# Reading a nanobody interface with GABARAP

The target is GABA type A receptor-associated protein (GABARAP): MKFLYKEEHPFEKRRSEGEKIRKKYPDRVPVIVEKAPKARIGDLDKKKYLVPSDLTVGQFYFLIRKRIHLRAEDALFFFVNNVIPPTSATMGQLYQEHHEEDFFLYIAYSDESVYGI

The starting binder is a nanobody of 121 residues: EVQLVESGGGLVQAGGFLRLSCELRGSTFSNYVVAWFRQAPGKEREFVAGMVGGTYYTEFVKGRFTISRDNAKSTVYLQMSSLKPEDTAIYFCARDLLAFNPRRPSSYDYWGRGTQVTVSS

Here is the predicted structure of the unmutated complex.
Amino acid sequence: MKFLYKEEHPFEKRRSEGEKIRKKYPDRVPVIVEKAPKARIGDLDKKKYLVPSDLTVGQFYFLIRKRIHLRAEDALFFFVNNVIPPTSATMGQLYQEHHEEDFFLYIAYSDESVYGI
Amino acid sequence: EVQLVESGGGLVQAGGFLRLSCELRGSTFSNYVVAWFRQAPGKEREFVAGMVGGTYYTEFVKGRFTISRDNAKSTVYLQMSSLKPEDTAIYFCARDLLAFNPRRPSSYDYWGRGTQVTVSS
């Protein structure tokens, strides 16, 4: 998956920041959230979040819906490594399984259930 | 709905002390990033102090202000000492569950209405 954050920030800078944040806030995980390509959905004004490890993916859905001002009938899907994560997983579990070498977890969102459509 | 209620502002002479309080009503106070911002007349809102596990301060207040919290009372405090006329402003409490950058106002989704602090020379 492509993320503008990676294009805008060199790997060494991302890795340094992610490592420091993980040491400083061990109960939270650093997460990059971006709109998937071609998605017809509202934008987030911020890409970078520090998310409590014990927050569920389902709870994170609700927080992101609020931030992009989705109506109740609007669809929202998350993608981590091109798959939709289970809503019952914690963000800490998702981070442990899918964080990148820069210590960030990358999540794309879309109005479609398939990434990039 | 979540409400943040600031109190403890007032008029104080230079060199004086104040403690501001921010009560978080309507939700559990456990996992939030909390911060104090201030705004002087004609100026933009600026970061003062924040708490994201640890504490963070703008350079102008380091060593003079202390942020703390009491989870049992759902209250965040800003202890202000050695106050200067330049500290005169409306002080706002803010919070957010997901804030990555505690220094930016746009990182916060809930704000109090503010409490006035006036420091006379």

Residues are numbered sequentially along each chain, without an antibody numbering scheme. All structures are modelled, and all effects on binding are computed rather than measured.

The site centers on a target strand running from Lys48 to Pro52. On one side, the binder's Phe100 sits among the target's Glu17, Ile21, Pro30, Lys48, Tyr49, Leu50 and Phe104. On the other, the binder's Leu98 meets the target's Tyr49, Val51, Phe60, Leu63 and Arg67, while hydrogen bonding backbone to backbone with target Leu50. Both belong to CDR3, as do Asp96, which forms a salt bridge with target Arg67, and Leu97, whose backbone bonds to target Arg28. From CDR2, Val52 and Tyr56 rest against target Tyr25.

Each candidate carries mutations in the binder and is compared with the parent, the best design up to that point.

## 1. F100N

The F100N variant's predicted affinity sinks far below the parent's. The model no longer places the binder reliably, so its new contacts cannot be read. A small, polar asparagine is presumably a poor substitute for a ring enclosed by the target's Ile21, Pro30, Leu50 and Phe104. The starting design remains the parent.

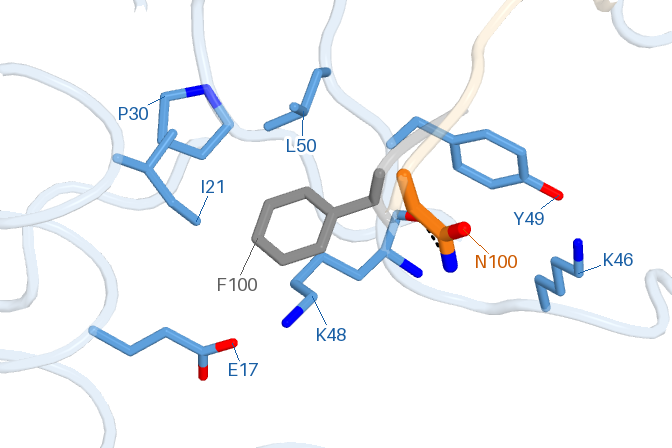
F100N near target Ile21, Pro30 and Leu50, with the old side chain gray, the new one orange and target residues blue. Only one of the repeated predictions is pictured each time, with dashes for its possible hydrogen bonds; the text follows the consensus of the predictions, so the two can differ.

## 2. G54Y + Y56W + F100W

With G54Y + Y56W + F100W, the binder is predicted to grip the target worse. In the parent, Gly54 of CDR2 has no steady contact, Tyr56 lies against target Lys24 and Tyr25, and Phe100 occupies its pocket. All three positions gain bulk, and the binding pose becomes uncertain. We cannot assign the loss to any one mutation, and none is kept.

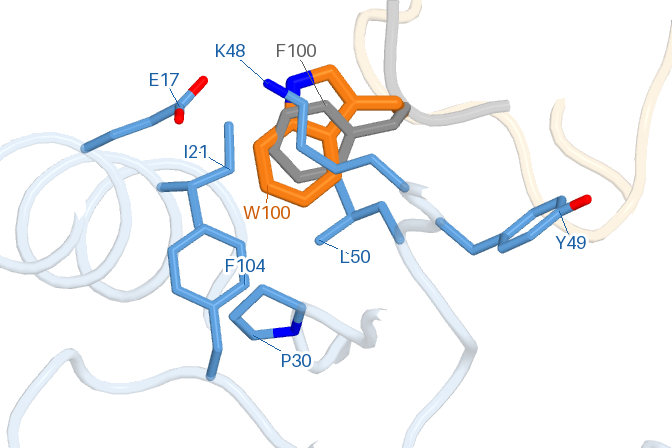
F100W beside target Ile21, Pro30, Leu50 and Phe104.

## 3. N31W

The complex bearing N31W is likely no tighter or looser than the parent's. Asn31, in CDR1, only grazes the target's Arg28, Pro52 and Asp54. Tryptophan instead lies against target Leu55, Gln59 and Leu63. That looks like a reasonable home for a ring, but new contacts need not bring a net gain. Asn31 stays.

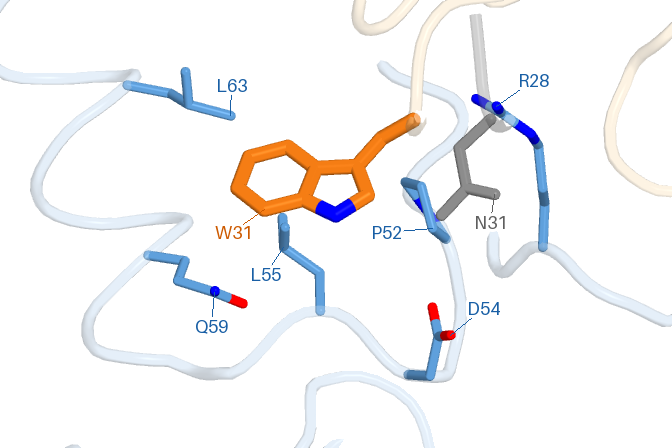
N31W with target Arg28, Pro52, Leu55, Gln59 and Leu63.

## 4. F100I

Introduce F100I and the prediction is a steep decline in binding, with no dependable pose. Isoleucine is hydrophobic, but it is smaller than phenylalanine and branches close to the backbone. It probably cannot fill the space between target Ile21, Leu50 and Phe104 as a flat ring does. The parent is unchanged.

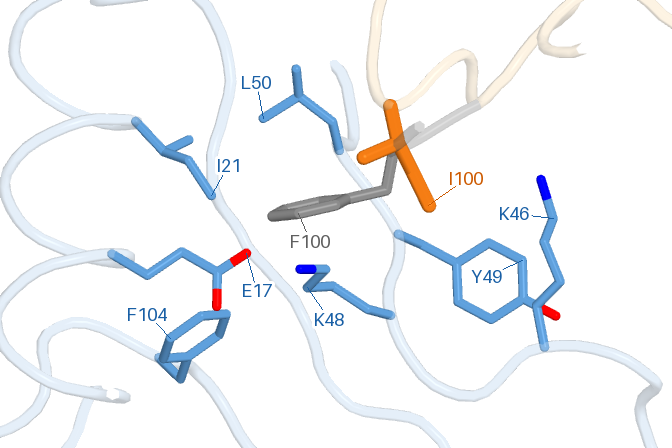
F100I among target Ile21, Lys48, Leu50 and Phe104.

## 5. F100R

In the model, F100R is strongly unfavorable to binding. The phenylalanine's contacts give way to an unresolved pose. Arginine has length, but it would bring a positive charge into a largely nonpolar pocket bordered by target Lys48. Burying that charge is plausibly costly, even with target Glu17 nearby. Phe100 is retained.

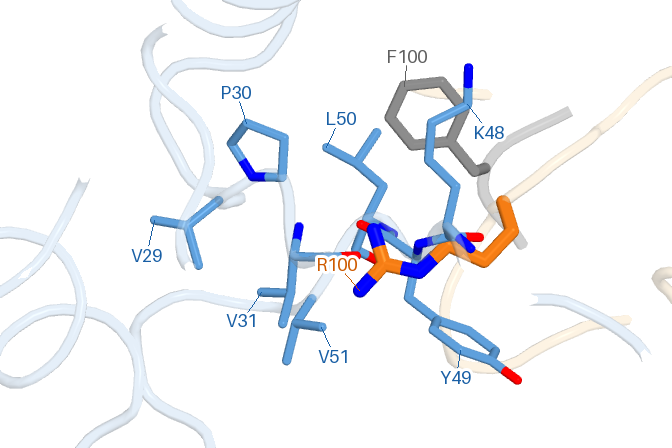
F100R, laid onto the parent's pose, with target Pro30, Lys48, Tyr49 and Leu50.

## 6. D109M

The D109M variant is predicted to bind more tightly than the parent. Asp109, in CDR3, makes only glancing contact with target Arg67, whereas methionine settles against it. Arginine offers a hydrocarbon stem as well as a charge, and a flexible nonpolar side chain may make better use of it here. The binder's Phe29 also gains contact with target Leu55. This candidate becomes the parent.

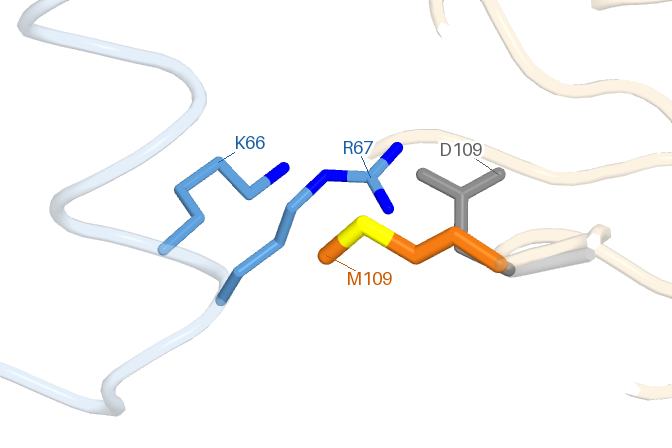
D109M next to target Lys66 and Arg67.

## 7. Y110E

With Y110E, affinity probably stays level with the parent's. Tyr110 of CDR3 brushes target Lys66, and glutamate finds no steady partner despite its complementary charge. Elsewhere, binder Leu97 picks up target Pro52 while binder Phe29 loses target Leu55. Position 110 seems to contribute little in this parent, and the tyrosine stays.

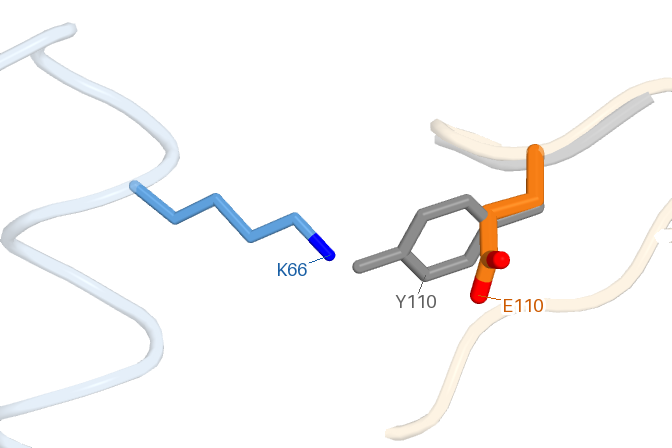
Y110E near target Lys66.

## 8. F100L

With F100L, the modelled grip on the target is much worse. Leucine keeps contact with target Lys48 and Leu50 but loses Glu17, Ile21, Tyr49 and Phe104. This gives a structural picture of an underfilled pocket. Together with the isoleucine result, it suggests that hydrophobicity is insufficient without the size and shape of a ring. The mutation is dropped.

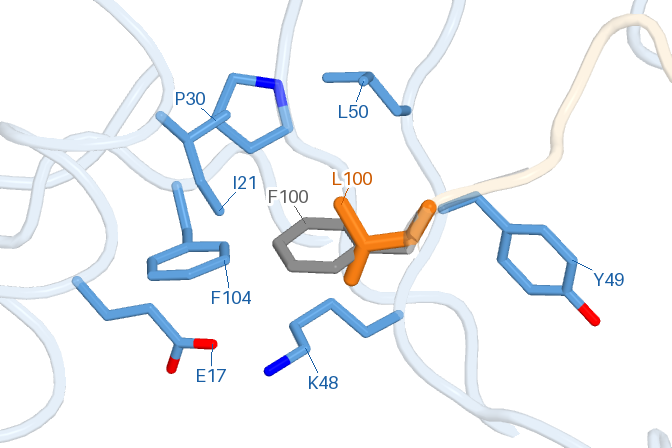
F100L with target Glu17, Ile21, Lys48, Leu50 and Phe104.

## 9. F29V

The complex formed with F29V is likely looser than the parent's. Phe29, in CDR1, rests on target Leu55 and Gln59, while valine makes no lasting contact. The shorter side chain apparently cannot span the distance to this patch, so Phe29 remains.

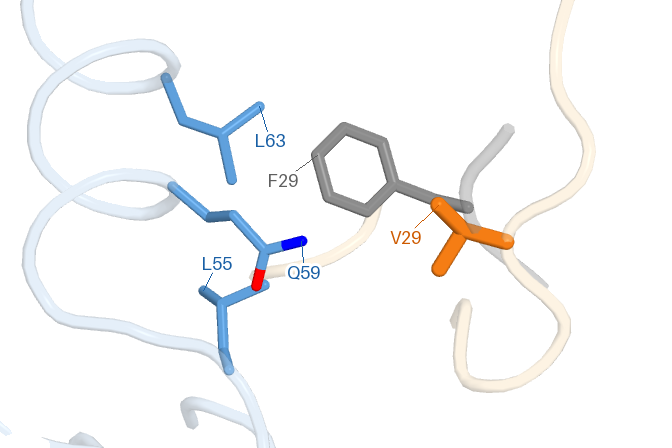
F29V facing target Leu55, Gln59 and Leu63.

## 10. F29A

Introduce F29A and computed binding declines. Alanine also gives up the contacts with target Leu55 and Gln59, and the binder's Asn31 loses target Pro52. Both smaller replacements point to a need for reach at position 29, although the ring may also help shape CDR1. The parent stands.

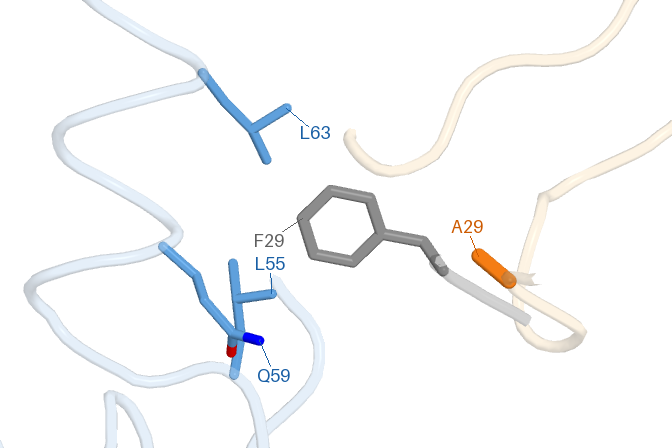
F29A opposite target Leu55, Gln59 and Leu63.

## 11. N31F

N31F appears unfavorable to predicted binding. In this parent, Asn31 touches target Pro52 and makes a backbone hydrogen bond to target Arg28. Phenylalanine preserves both and adds target Asp54, while binder Phe29 loses target Leu55. That same loss accompanied Y110E without an evident penalty, so the contacts do not fully explain the decline. Asn31 is kept.

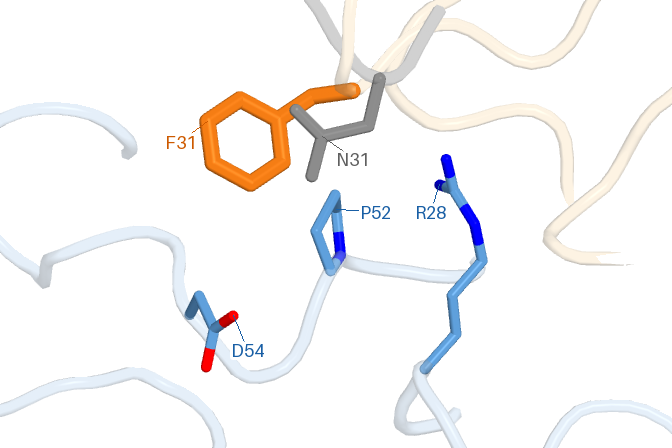
N31F alongside target Arg28, Pro52 and Asp54.

## 12. V52M

The V52M variant is expected to bind more tightly than the parent. Valine at this CDR2 position touches target Tyr25 and Arg28. Methionine keeps Tyr25 and exchanges Arg28 for target Leu50. Its longer, unbranched chain probably covers more nonpolar surface, on a leucine that CDR3 already contacts. V52M is carried forward alongside D109M.

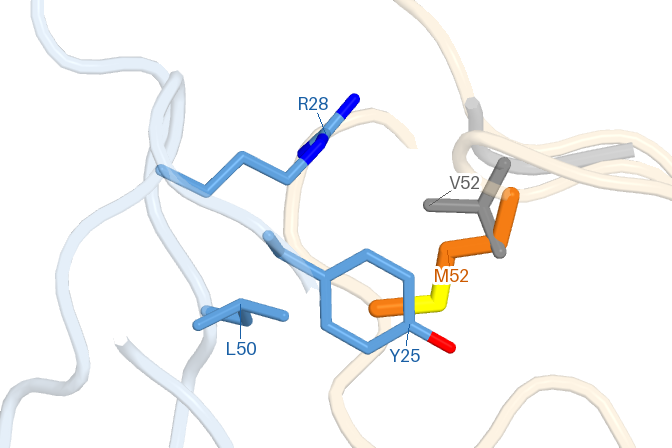
V52M with target Tyr25, Arg28 and Leu50.

## 13. S107E

The S107E variant's affinity probably rises above the parent's. Ser107, in CDR3, has no regular partner, but glutamate lies against target Lys46 and forms a salt bridge with it. The binder's Leu98 also gains a backbone hydrogen bond to that lysine and loses contact with target Arg67. Reaching Lys46 is a plausible source of the gain, though length and charge change together here. This is the new parent.

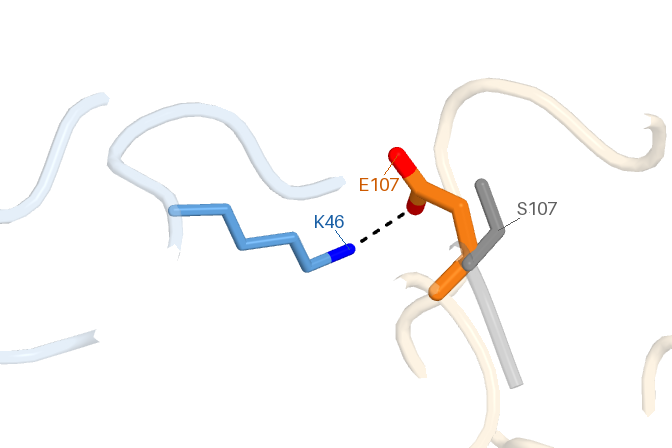
S107E beside target Lys46.

## 14. G53L + L98V + F100T

With G53L + L98V + F100T, the binder is predicted to hold the target far worse, and no trustworthy pose emerges. Gly53 of CDR2 had no stable contact. Leu98, however, lay against target Tyr49, Val51, Phe60 and Leu63, and Phe100 filled the neighboring pocket. Shrinking both probably undermines the center of the interface, but the three effects cannot be separated. All are discarded.

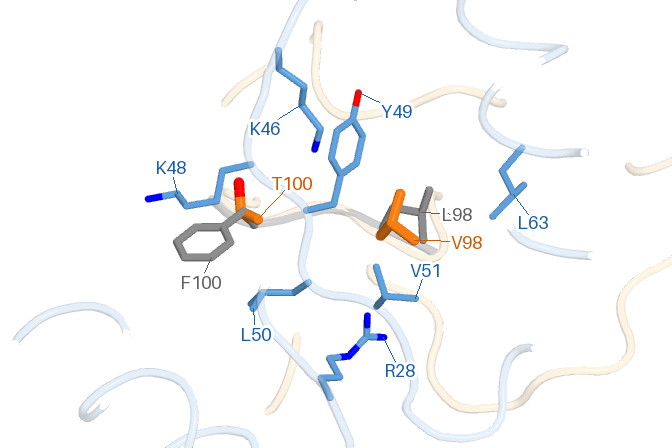
L98V and F100T with target Lys48, Tyr49, Leu50, Val51 and Leu63.

## 15. N31Y + L98E + E107G

The complex bearing N31Y + L98E + E107G is likely much looser than the parent's. The model cannot settle on a placement. Tyrosine adds bulk where Asn31 met target Arg28 and Pro52, glutamate brings charge to Leu98's hydrophobic pocket, and glycine removes the side chain paired with target Lys46. Any of these could contribute, and the parent is retained.

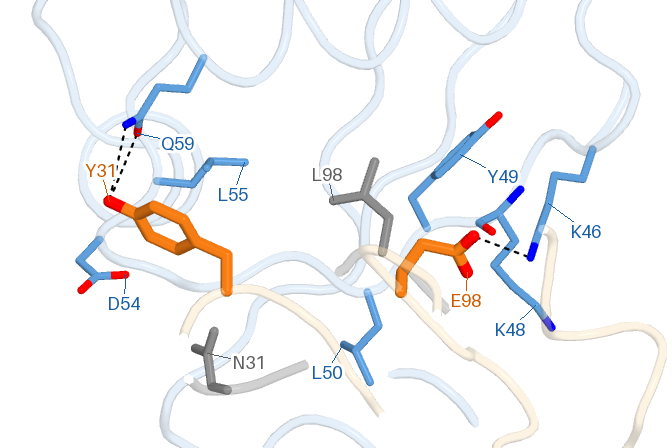
L98E and N31Y with target Tyr49, Leu50, Asp54 and Leu55.

## 16. M52A + A99V + E107N

Introduce M52A + A99V + E107N and predicted binding drops sharply. Ala52 keeps target Tyr25 but loses target Leu50, and Asn107 only skims target Lys46, without the salt bridge. In CDR3, Ala99 lightly touched both Lys46 and Leu50, while valine grazes only the latter.

Hydrogen bonds from binder Tyr56 to target Tyr25 and from binder Leu98 to target Lys46 also disappear. Binder Leu97 and Leu98 gain target Leu63 and Arg67, respectively, apparently without compensating. The result fits the undoing of two earlier gains, though A99V may share responsibility. None of these mutations is kept.

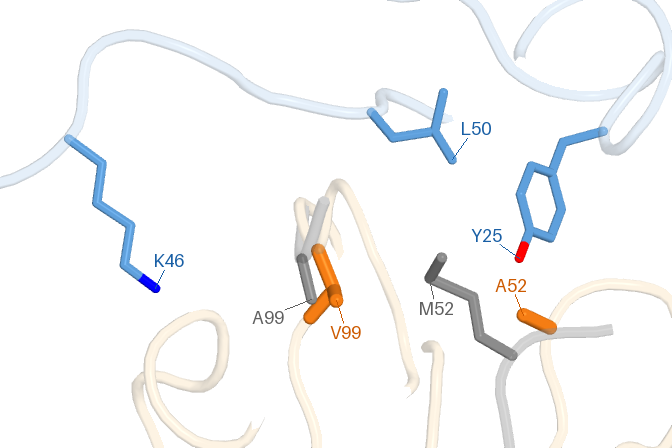
M52A and A99V near target Tyr25, Lys46 and Leu50.

## 17. V34S + F100W + N101D

Placed in the parent, V34S + F100W + N101D seems favorable to computed binding. Tryptophan keeps all of Phe100's target partners and adds Pro30, which the phenylalanine does not reach in this parent. Positions 34 in CDR1 and 101 in CDR3 have no steady target contact before or after. Binder Leu97 trades target Pro52 for Leu63, and binder Leu98 loses its backbone bond to target Lys46.

A fuller pocket is an appealing explanation, but the other mutations could act through loop shape. F100W also appeared in candidate 2, which lost ground with different companions and an earlier parent, and it is never tested alone. All three mutations are carried forward.

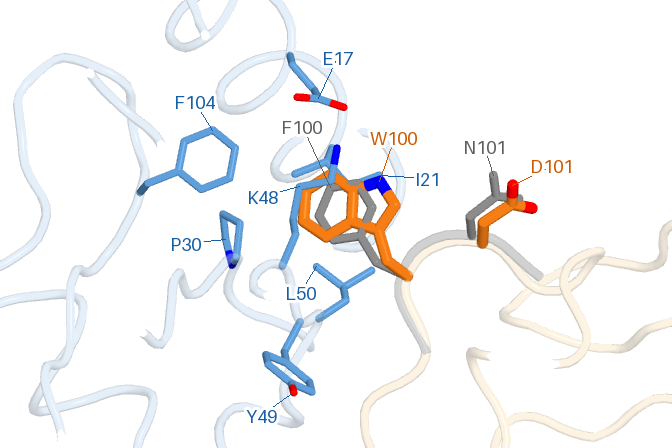
F100W and N101D with target Ile21, Pro30, Lys48, Leu50 and Phe104.

## 18. E107W

The E107W variant is predicted to bind about as tightly as the parent. Tryptophan gives up the salt bridge to target Lys46 but lies against both that residue and target Lys48. Binder Phe29 gains target Leu63, and binder Leu98 regains target Arg67. Contact with the lysine stems may offset the lost ion pair, suggesting that reach matters here and negative charge is optional. Glu107 stays.

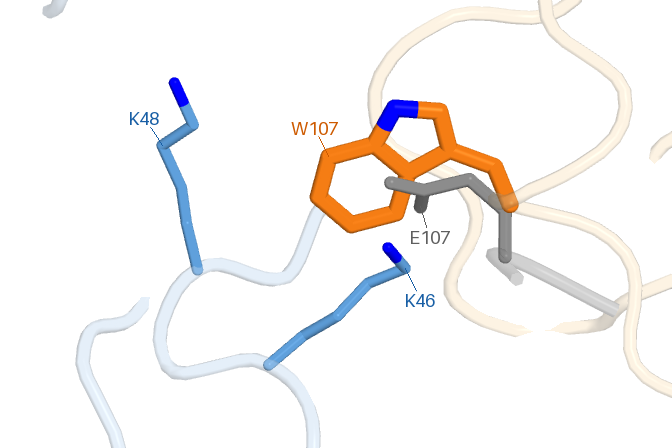
E107W next to target Lys46 and Lys48.

## What this target wants

The best design is candidate 17, which carries V34S + V52M + F100W + N101D + S107E + D109M. Its modelled interface is confident, and it is predicted to bind far better than the starting nanobody.

Its sequence is: EVQLVESGGGLVQAGGFLRLSCELRGSTFSNYVSAWFRQAPGKEREFVAGMMGGTYYTEFVKGRFTISRDNAKSTVYLQMSSLKPEDTAIYFCARDLLAWDPRRPSEYMYWGRGTQVTVSS

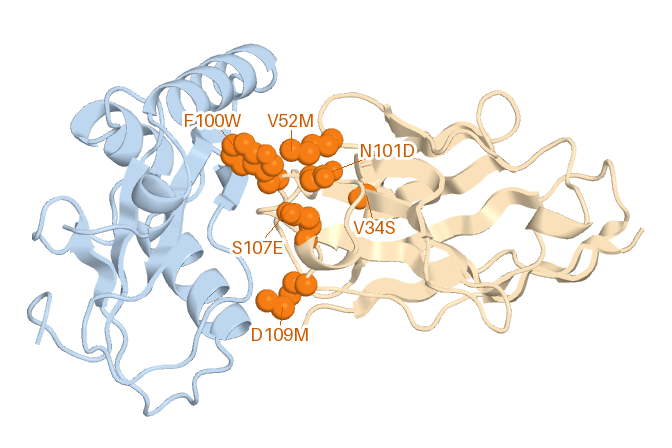
The final complex, with the target pale blue, the binder pale orange and side chains that differ from the start as orange spheres.

Above all, the predictions favor an aromatic ring, phenylalanine or tryptophan, at binder position 100, in the pocket around target Ile21, Pro30, Leu50 and Phe104. They also support keeping Leu98 against target Tyr49, Val51, Phe60 and Leu63, although it is only ever replaced in combination. The backbone bonds from binder Leu98 to target Leu50 and binder Leu97 to target Arg28 persist from start to finish, as does the salt bridge from binder Asp96 to target Arg67.

Around this core, the predictions favor side chains long enough to reach their partners. Phenylalanine suits binder position 29, against target Leu55 and Gln59. Methionine suits position 52, against target Tyr25 and Leu50, and position 109, against target Lys66 and Arg67. At position 107, glutamate and tryptophan serve about equally beside target Lys46.

The predictions argue against polar, charged or aliphatic replacements at binder position 100 and against shortening position 29. Aromatic bulk at position 31 brings no computed benefit, nor does glutamate at 110, so neither extra contacts nor a nearby opposite charge is enough on its own.